# Mutating a nanobody against the chaperone SycN

The target was the type III secretion chaperone SycN from Rhodospirillales.

Target sequence: MSWFAELVGEFGRSAGIDSLRPGDDGAVQFAFANGDVLFFEEGRDELLVYLLREIPAHEPEIKLRALALCSPERPWPWPVQAGLRGADRLLFLLRLPRREASLSSLEKALDTLLRLHQATRAR

Starting nanobody, numbered sequentially rather than by an antibody scheme: QVQLQESGGGLVQPGGSLRLSCAASGFTFDIPSMRWYRQAPGEEREFVAFIFGDGSFTNYADSVKGRFTISRDNGKNTLYLQMNSLKPEDTAVYFCVARDSNPNDSWGQGTQVTVSS

Folding the sequences together gives this model.
């Protein structure tokens, strides 16, 4: 069993989710009650963690703030990337080196992604 | 290391309710997830409920789903478990668990819940 599959399985069990495994696209996903979707993917010697959230299509400030949050001068635990899916879904993505991938760091990554999305809405 | 203090356990009749609390203190205030486990005499610890963030993600063991509600106070490091429609099978020591900045989970000392006719 790969390190990725083991880590994802351990996360699932610690959250009370049995038999968590990659879907057809090779990603593991969780749909939250608020419509957010969390993804885990195995990259080359790294863990990819990203969170997709629906945003209003006609609020360009959200996209501008998302870009500003990706600045390497910001004190996020990992480098931050942002992207769009369609006109109305924003994602932030974190890349965790394999040596840092653990249950603790995965949960910290998810917390970071939630904070990033919240910061696009702050005034 | 974070310190956890459970309270709210006690003796209750079947069908009754209890609310457990867990106060977190120590060196960390940013605890992304918290959970409840329980252990009956002679049995292994059993997952009960999980909460992430301020409630953006929660999950429950099938045996308690619909009867128990996990929550936390957004402004405090306090975890709650509202237990309704209690059954004798819910009798156990209930533990609060937090994942802090270290790789290991922190566990409270537990609080006894006894459901007896």
């Amino acid at each position: 069993m790969s390190w990725f599959a083991e880590l994802v399985g351990e996360f699932g069990r610690s959250a009370g989710i049995d038999s968590l495994r990659p879907g057809d696209d090779g990603a593991v996903q969780f749909a939250f009650a608020n419509g957010d979707v969390l993804f885990f993917e195995e990259g080359r010697d790294e863990l990819l963690v990203y969170l997709l959230r629906e945003i209003p299509a006609h609020e360009p400030e959200i996209k501008l703030r998302a870009l500003a949050l990706c600045s390497p001068e910001r004190p996020w635990p990992w480098p931050v990337q942002a992207g769009l899916r369609g006109a109305d879904r924003l994602l932030f993505l974190l890349r965790l080196p394999r040596r840092e991938a653990s249950l603790s760091s995965l949960e910290k990554a998810l917390d970071t992604l939630l904070r990033l999305h919240q910061a696009t809405r702050a005034r | 290391q974070v310190q956890l203090q459970e309270s709210g356990g006690g003796l209750v009749q079947p069908g009754g309710s209890l609310r457990l609390s867990c106060a977190a203190s120590g060196f960390t205030f940013d605890i992304p997830s918290m959970r409840w486990y329980r252990q009956a005499p002679g049995e292994e610890r059993e997952f009960v409920a999980f909460i992430f963030g301020d409630g953006s993600f929660t999950n429950y063991a099938d045996s308690v789903k619909g009867r128990f509600t996990i929550s936390r106070d957004n402004g405090k490091n306090t975890l709650y478990l509202q237990m309704n429609s209690l059954k004798p099978e819910d009798t156990a020591v209930y533990f609060c668990v937090a994942r802090d900045s270290n790789p290991n989970d922190s566990w409270g000392q537990g609080t006894q819940v006894t459901v007896s006719s």

All structures and binding outcomes here came from a model, and none was measured.

## CDR3 and the face of CDR2

The first mutant changed the nanobody's proline 103 to leucine. This CDR3 proline only grazed the target's Ser104. The result was a predicted loss against the starting design, which remained the current lead. The model could not place the mutant with confidence, so there were no new contacts to read. Leucine is bulkier than proline and frees the backbone, and either change might have unsettled the loop.

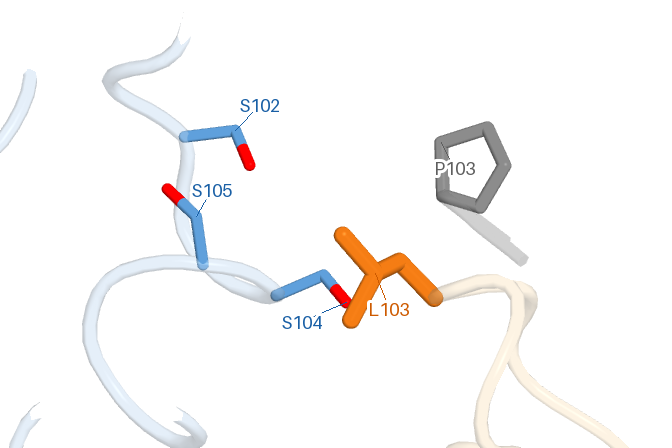
Proline 103 to leucine beside target Ser102, Ser104 and Ser105, with the old side chain in gray, the new one in orange and target residues in blue. These views use one predicted model apiece and draw its polar contacts as dashes; the text follows the consensus of the predictions, so the two can differ.

In CDR2, asparagine 59 to phenylalanine replaced a residue that hydrogen-bonded to the backbone of the target's Ala15 and Gly16. This mutant scored below the current lead, and its binding mode was uncertain. A phenyl ring cannot donate a hydrogen bond, so it probably left those backbone groups without their partner.

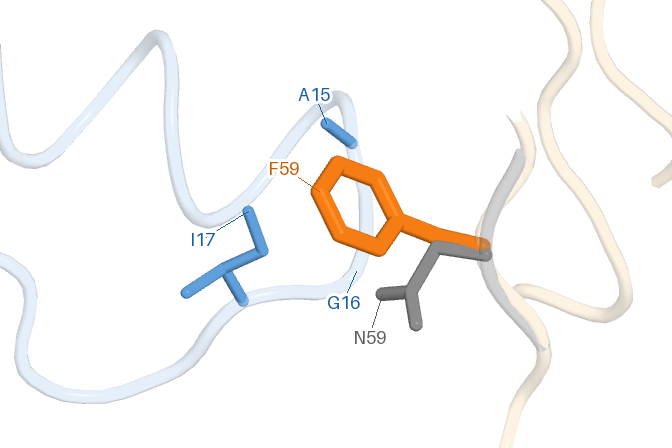
Asparagine 59 to phenylalanine near target Ala15, Gly16 and Ile17.

Two CDR2 mutations came next, phenylalanine 50 to methionine and phenylalanine 52 to tyrosine. Phe50 rested on the target's Ala15, while Phe52 lay along a target helix, against Glu107, Leu110, Asp111 and Leu114. The predicted effect was negative, and no reliable complex emerged. Methionine gives up a flat ring and tyrosine adds a hydroxyl that needs a partner, but the pair could not show which mattered.

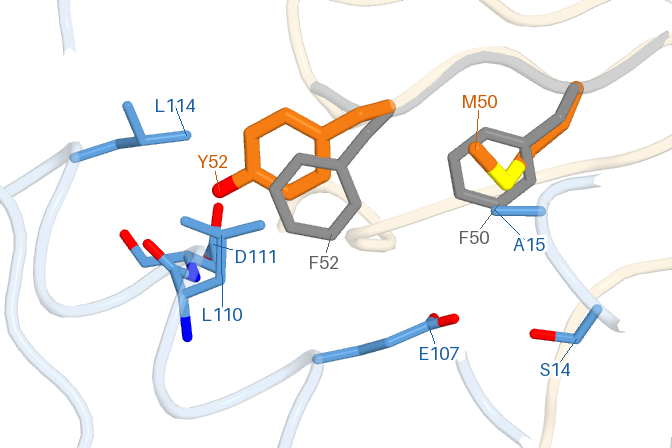
Phenylalanine 50 to methionine and phenylalanine 52 to tyrosine, with target Ser14, Ala15, Glu107, Leu110, Asp111 and Leu114.

Back in CDR3, proline 103 to alanine put a small side chain at the light contact with target Ser104. It was predicted to be damaging, again without a dependable docking position. Since both a larger and a smaller replacement had lost, proline's rigidity may have been useful in this version of the loop.

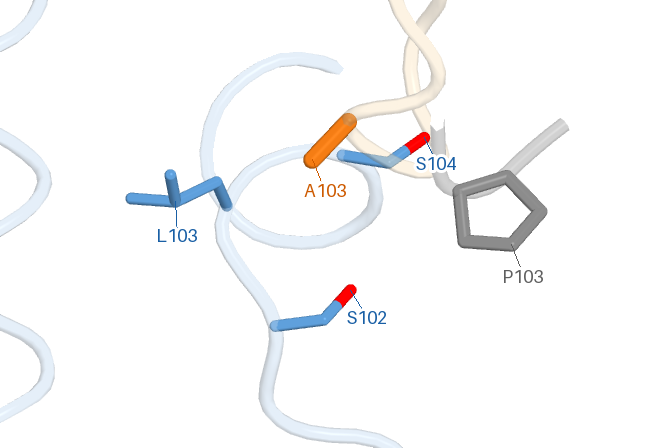
Proline 103 to alanine near target Ser102, Leu103 and Ser104.

One position earlier, the nanobody's asparagine 102 was changed to aspartate. The asparagine had also made only a glancing contact with target Ser104. This gave a predicted gain, and the mutant became the current lead. Asp102 hydrogen-bonded to Ser104 through its backbone. Because the bond did not use the new charge, the aspartate may have helped by settling the loop in a suitable shape.

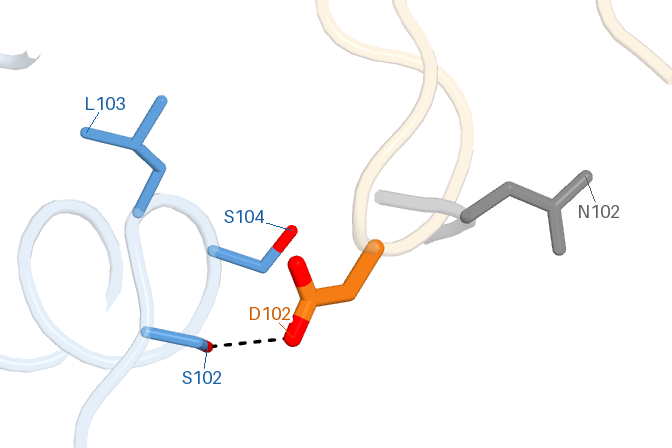
Asparagine 102 to aspartate beside target Ser102, Leu103 and Ser104.

The following mutant combined serine 56 to asparagine with aspartate 102 to isoleucine. Ser56, in CDR2, sat against the target's Leu114, and Asp102 held the backbone bond to target Ser104. The pair produced a large predicted loss and could not be positioned reliably. A branched, hydrophobic residue may have distorted CDR3, or the larger asparagine may have crowded Leu114, but neither mutation was tested alone.

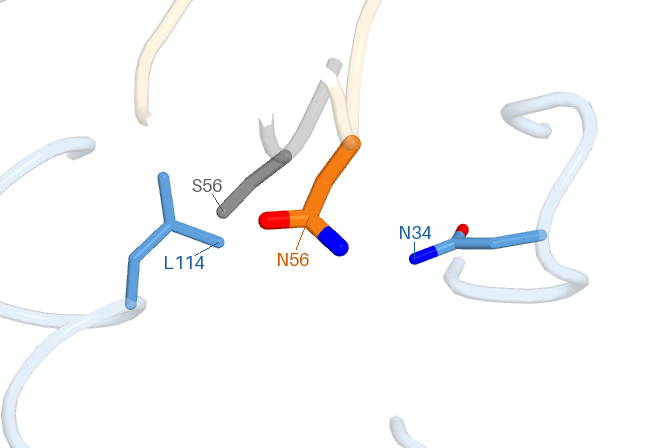
Serine 56 to asparagine near target Asn34 and Leu114.

Serine 101 to isoleucine altered another CDR3 residue that just brushed target Ser104. It scored far below the current lead, with no trustworthy model of the complex. So faint a contact did not explain the size of the drop. One possibility was that the loop needed a small or polar residue there to keep its shape.

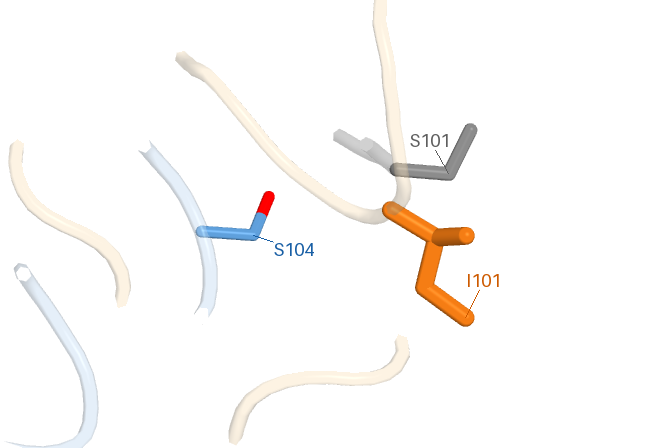
Serine 101 to isoleucine next to target Ser104.

## CDR2 between the target's strands and helices

The nanobody's phenylalanine 57 was then changed to leucine. In the current lead, its ring lay against the target's Phe32 and Asp36 on the strands and Leu110 and Leu114 on a helix. The predicted effect was strongly positive, and this mutant took over as the current lead.

Leu57 touched the same target residues, but its neighbors gained contacts. The nanobody's Phe50 reached target Ser14, its Thr58 formed a backbone-to-backbone hydrogen bond with target Ala33, and its Asn59 settled against target Phe30. The smaller side chain apparently kept the hydrophobic contact while letting CDR2 seat more closely. That seemed to outweigh the loss of a salt bridge from the nanobody's Arg35 to target Glu107.

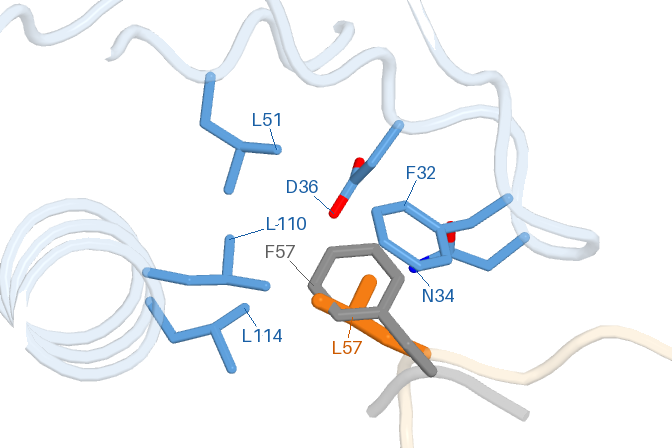
Phenylalanine 57 to leucine among target Phe32, Asn34, Asp36, Leu51, Leu110 and Leu114.

Phenylalanine 50 to methionine was now tried alone, at a point when the ring covered the target's Ser14, Ala15 and Phe32. The mutation was predicted to be damaging. Met50 kept only Ala15, and the backbone bond between the nanobody's Thr58 and target Ala33 disappeared. A narrow, flexible chain probably could not span the surface that the ring had covered.

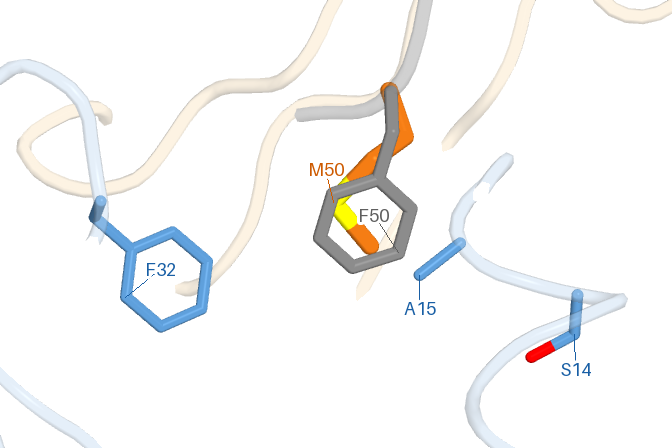
Phenylalanine 50 to methionine against target Ser14, Ala15 and Phe32.

## CDR1 and CDR3 along the charged helix

The next mutant paired aspartate 30 to serine with proline 103 to alanine. Asp30, in CDR1, formed a salt bridge with the target's Arg115, while Pro103 no longer had a consistent partner. Together they were predicted to be advantageous, and both were carried into the current lead.

The nanobody's Ala103 now nestled against target Leu103 and Ser104. Ser30 made no lasting contact, and the nanobody's Pro32 and Ser33 loosened their hold on target Glu107. Better CDR3 packing may have paid for those losses. However, the same alanine had lost in the starting design, so its value may have depended on the intervening mutations, or the gain may have come from Ser30.

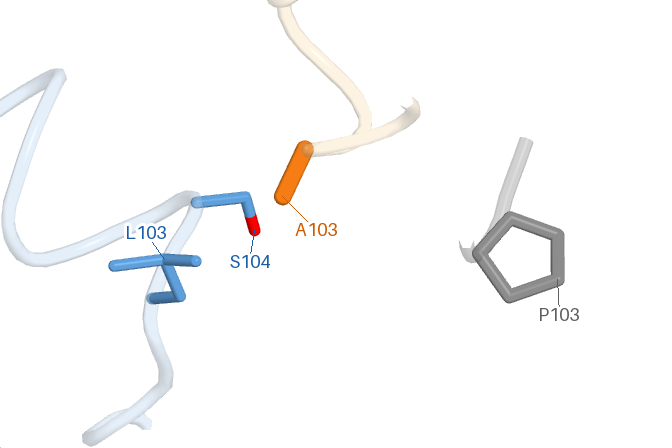
Proline 103 to alanine beside target Leu103 and Ser104.

Proline 32 to arginine was then combined with threonine 58 to isoleucine. The nanobody's Pro32 skimmed target Glu107, and its Thr58 supplied the backbone bond to target Ala33. The outcome was a large predicted loss.

Arg32 found no stable partner, and Ile58 lost the bond, only grazing target Phe32 and Ala33. The nanobody's Phe50 also slipped off target Ser14. Its Ser33 and Arg35 regained polar contacts with target Glu107, and Arg35 bonded to the Ser14 backbone. The nanobody seemed to have shifted toward its earlier seating at the expense of CDR2.

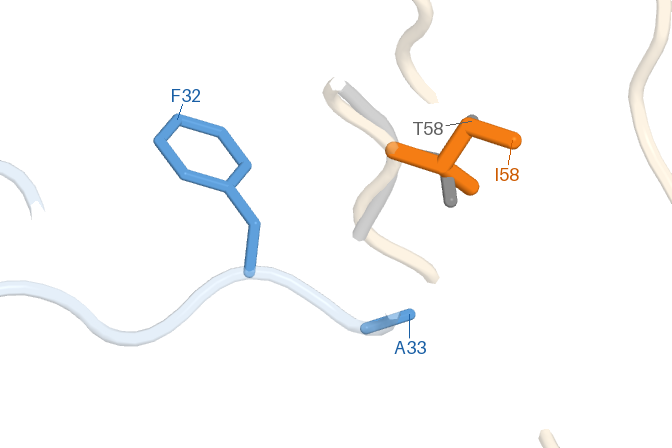
Threonine 58 to isoleucine near target Phe32 and Ala33.

Another double mutant carried serine 33 to threonine and arginine 99 to isoleucine. The nanobody's Ser33 was in marginal contact with target Glu107. Arg99, in CDR3, formed a salt bridge with that glutamate, hydrogen-bonded to target Ser14 and leaned on target Leu103. This mutant scored far below the current lead.

Thr33 gained a hydrogen bond to Glu107, but Ile99 only rested on Ser14, and the nanobody's Ala103 came away from target Ser104. Losing arginine's reach and charge was the likelier cause, although the two mutations were not separated.

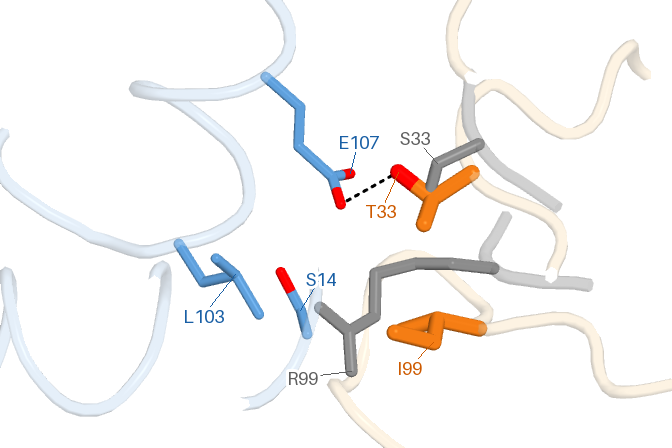
Arginine 99 to isoleucine and serine 33 to threonine, with target Ser14, Leu103 and Glu107.

Proline 32 to arginine returned, this time alongside phenylalanine 29 to aspartate. In CDR1, Phe29 had no persistent target contact, and Pro32 still only skimmed target Glu107. The predicted effect was positive, and the double mutant became the current lead.

Arg32 now lay along the target's Glu107, Lys108 and Asp111 and formed a salt bridge with Asp111. A long, positive side chain suited this largely acidic stretch of helix. Asp29 stayed out of contact, but it may have reshaped CDR1 so that the arginine could reach. Neither mutation could take the credit alone.

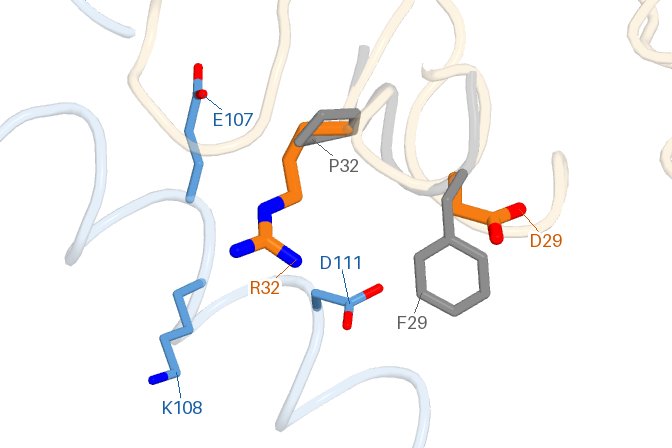
Phenylalanine 29 to aspartate and proline 32 to arginine, with target Glu107, Lys108 and Asp111.

## CDR2 and the strand edge

Threonine 58 to isoleucine was next tested by itself, with the threonine's backbone bonded to target Ala33. It was predicted to be tolerated, scoring about level with the current lead, which kept its threonine. Ile58 preserved the bond and added some packing on Ala33. A backbone bond can survive a change of side chain, so the earlier loss with Ile58 probably reflected that particular combination of residues.

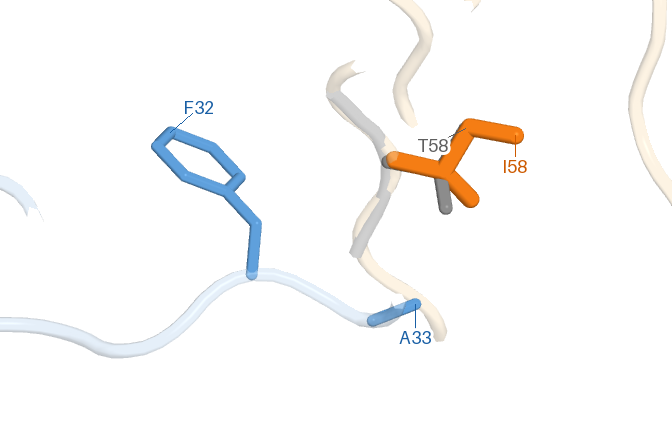
Threonine 58 to isoleucine beside target Phe32 and Ala33.

Phenylalanine 50 to leucine again replaced the ring lying across target Ser14, Ala15 and Phe32. It was predicted to be severely damaging. Like methionine, leucine retained only Ala15, and the salt bridge from the nanobody's Arg32 to target Asp111 broke as well. Polar contacts gained by the nanobody's Arg35, to target Ser14 and Glu107, and by its Ser101, to target Ser104, did not compensate. The position appeared to need the breadth of a ring as well as hydrophobicity.

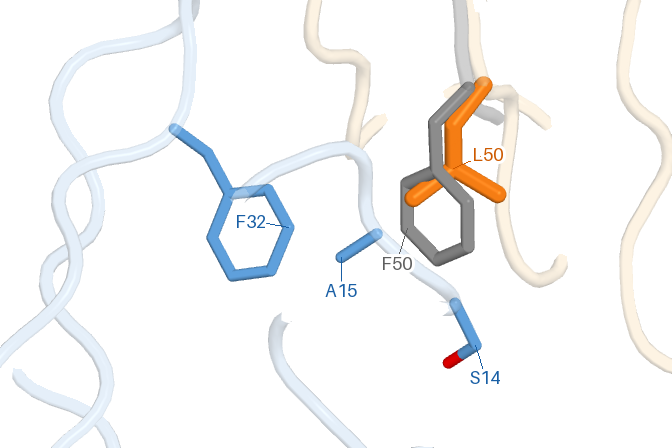
Phenylalanine 50 to leucine against target Ser14, Ala15 and Phe32.

Serine 56 to glutamine was paired with leucine 57 to threonine. Ser56 by then made a backbone hydrogen bond with target Asn34, and Leu57 sat among target Phe32, Asp36, Leu110 and Leu114. The predicted effect was strongly negative.

Gln56 hardly reached Asn34, and Thr57 kept only target Phe32. The nanobody's Phe50 lost target Ser14, although its Ser101 gained a backbone bond to target Ser104. Threonine was probably too short and polar to reach the helix leucines, and glutamine may have added to the damage.

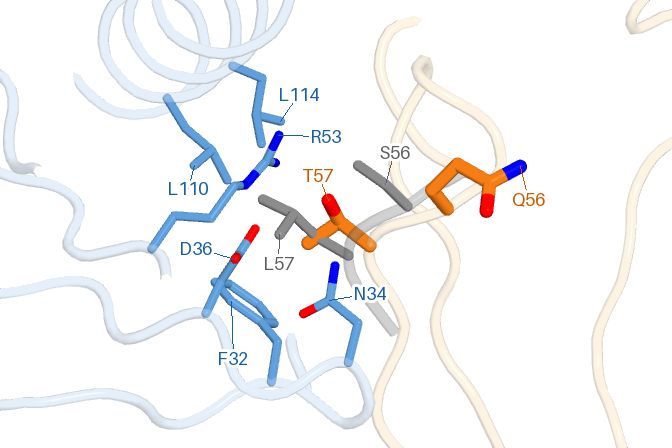
Serine 56 to glutamine and leucine 57 to threonine, with target Phe32, Asn34, Asp36, Arg53, Leu110 and Leu114.

## The whole interface

The best design overall carried Asp29, Ser30, Arg32, Leu57, Asp102 and Ala103. It scored far above the starting nanobody, and its interface was modelled with confidence.

Final sequence: QVQLQESGGGLVQPGGSLRLSCAASGFTDSIRSMRWYRQAPGEEREFVAFIFGDGSLTNYADSVKGRFTISRDNGKNTLYLQMNSLKPEDTAVYFCVARDSDANDSWGQGTQVTVSS

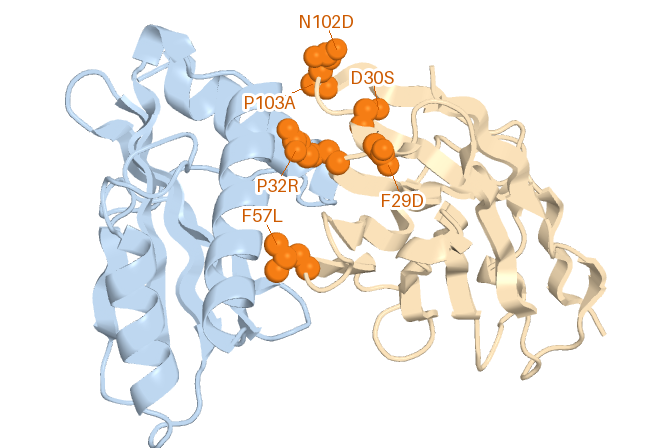
The final complex, with the target in pale blue, the nanobody in pale orange and the side chains that differ from the start as orange spheres.

The predictions favored a hydrophobic core supplied by CDR2, with side chains sized to each site. Nanobody position 57 did best with leucine, which bridged target Phe32, Leu110 and Leu114 and scored far above phenylalanine. Position 50 preferred phenylalanine over target Ser14, Ala15 and Phe32. The nanobody's Phe52 covered the helix from Glu107 to Leu114, and its framework Phe47 covered Ala15 and Gly16, though neither was tested alone.

Around that core, the favored design matched the target's backbone and charges. The nanobody's Asn59 bonded to the backbone of target Ala15 and its Asp54 to target Gln118. Its positions 56 and 58 used their own backbones to hold target Asn34 and Ala33, with either threonine or isoleucine acceptable at 58. Arginines at nanobody positions 99 and 32 paired with target Glu107 and Asp111. Near target Ser104, CDR3 fared best with the compact Ser101, Asp102 and Ala103, although Ala103 and Arg32 each scored well only in certain combinations.

The predictions argued against bulky hydrophobic residues at nanobody positions 101 to 103, phenylalanine at 59, and methionine or leucine at 50. Evidence from double mutants also counted against a short polar residue at 57, a larger one at 56 and the removal of Arg99. Extra polar contacts elsewhere did not rescue mutants that loosened the CDR2 packing.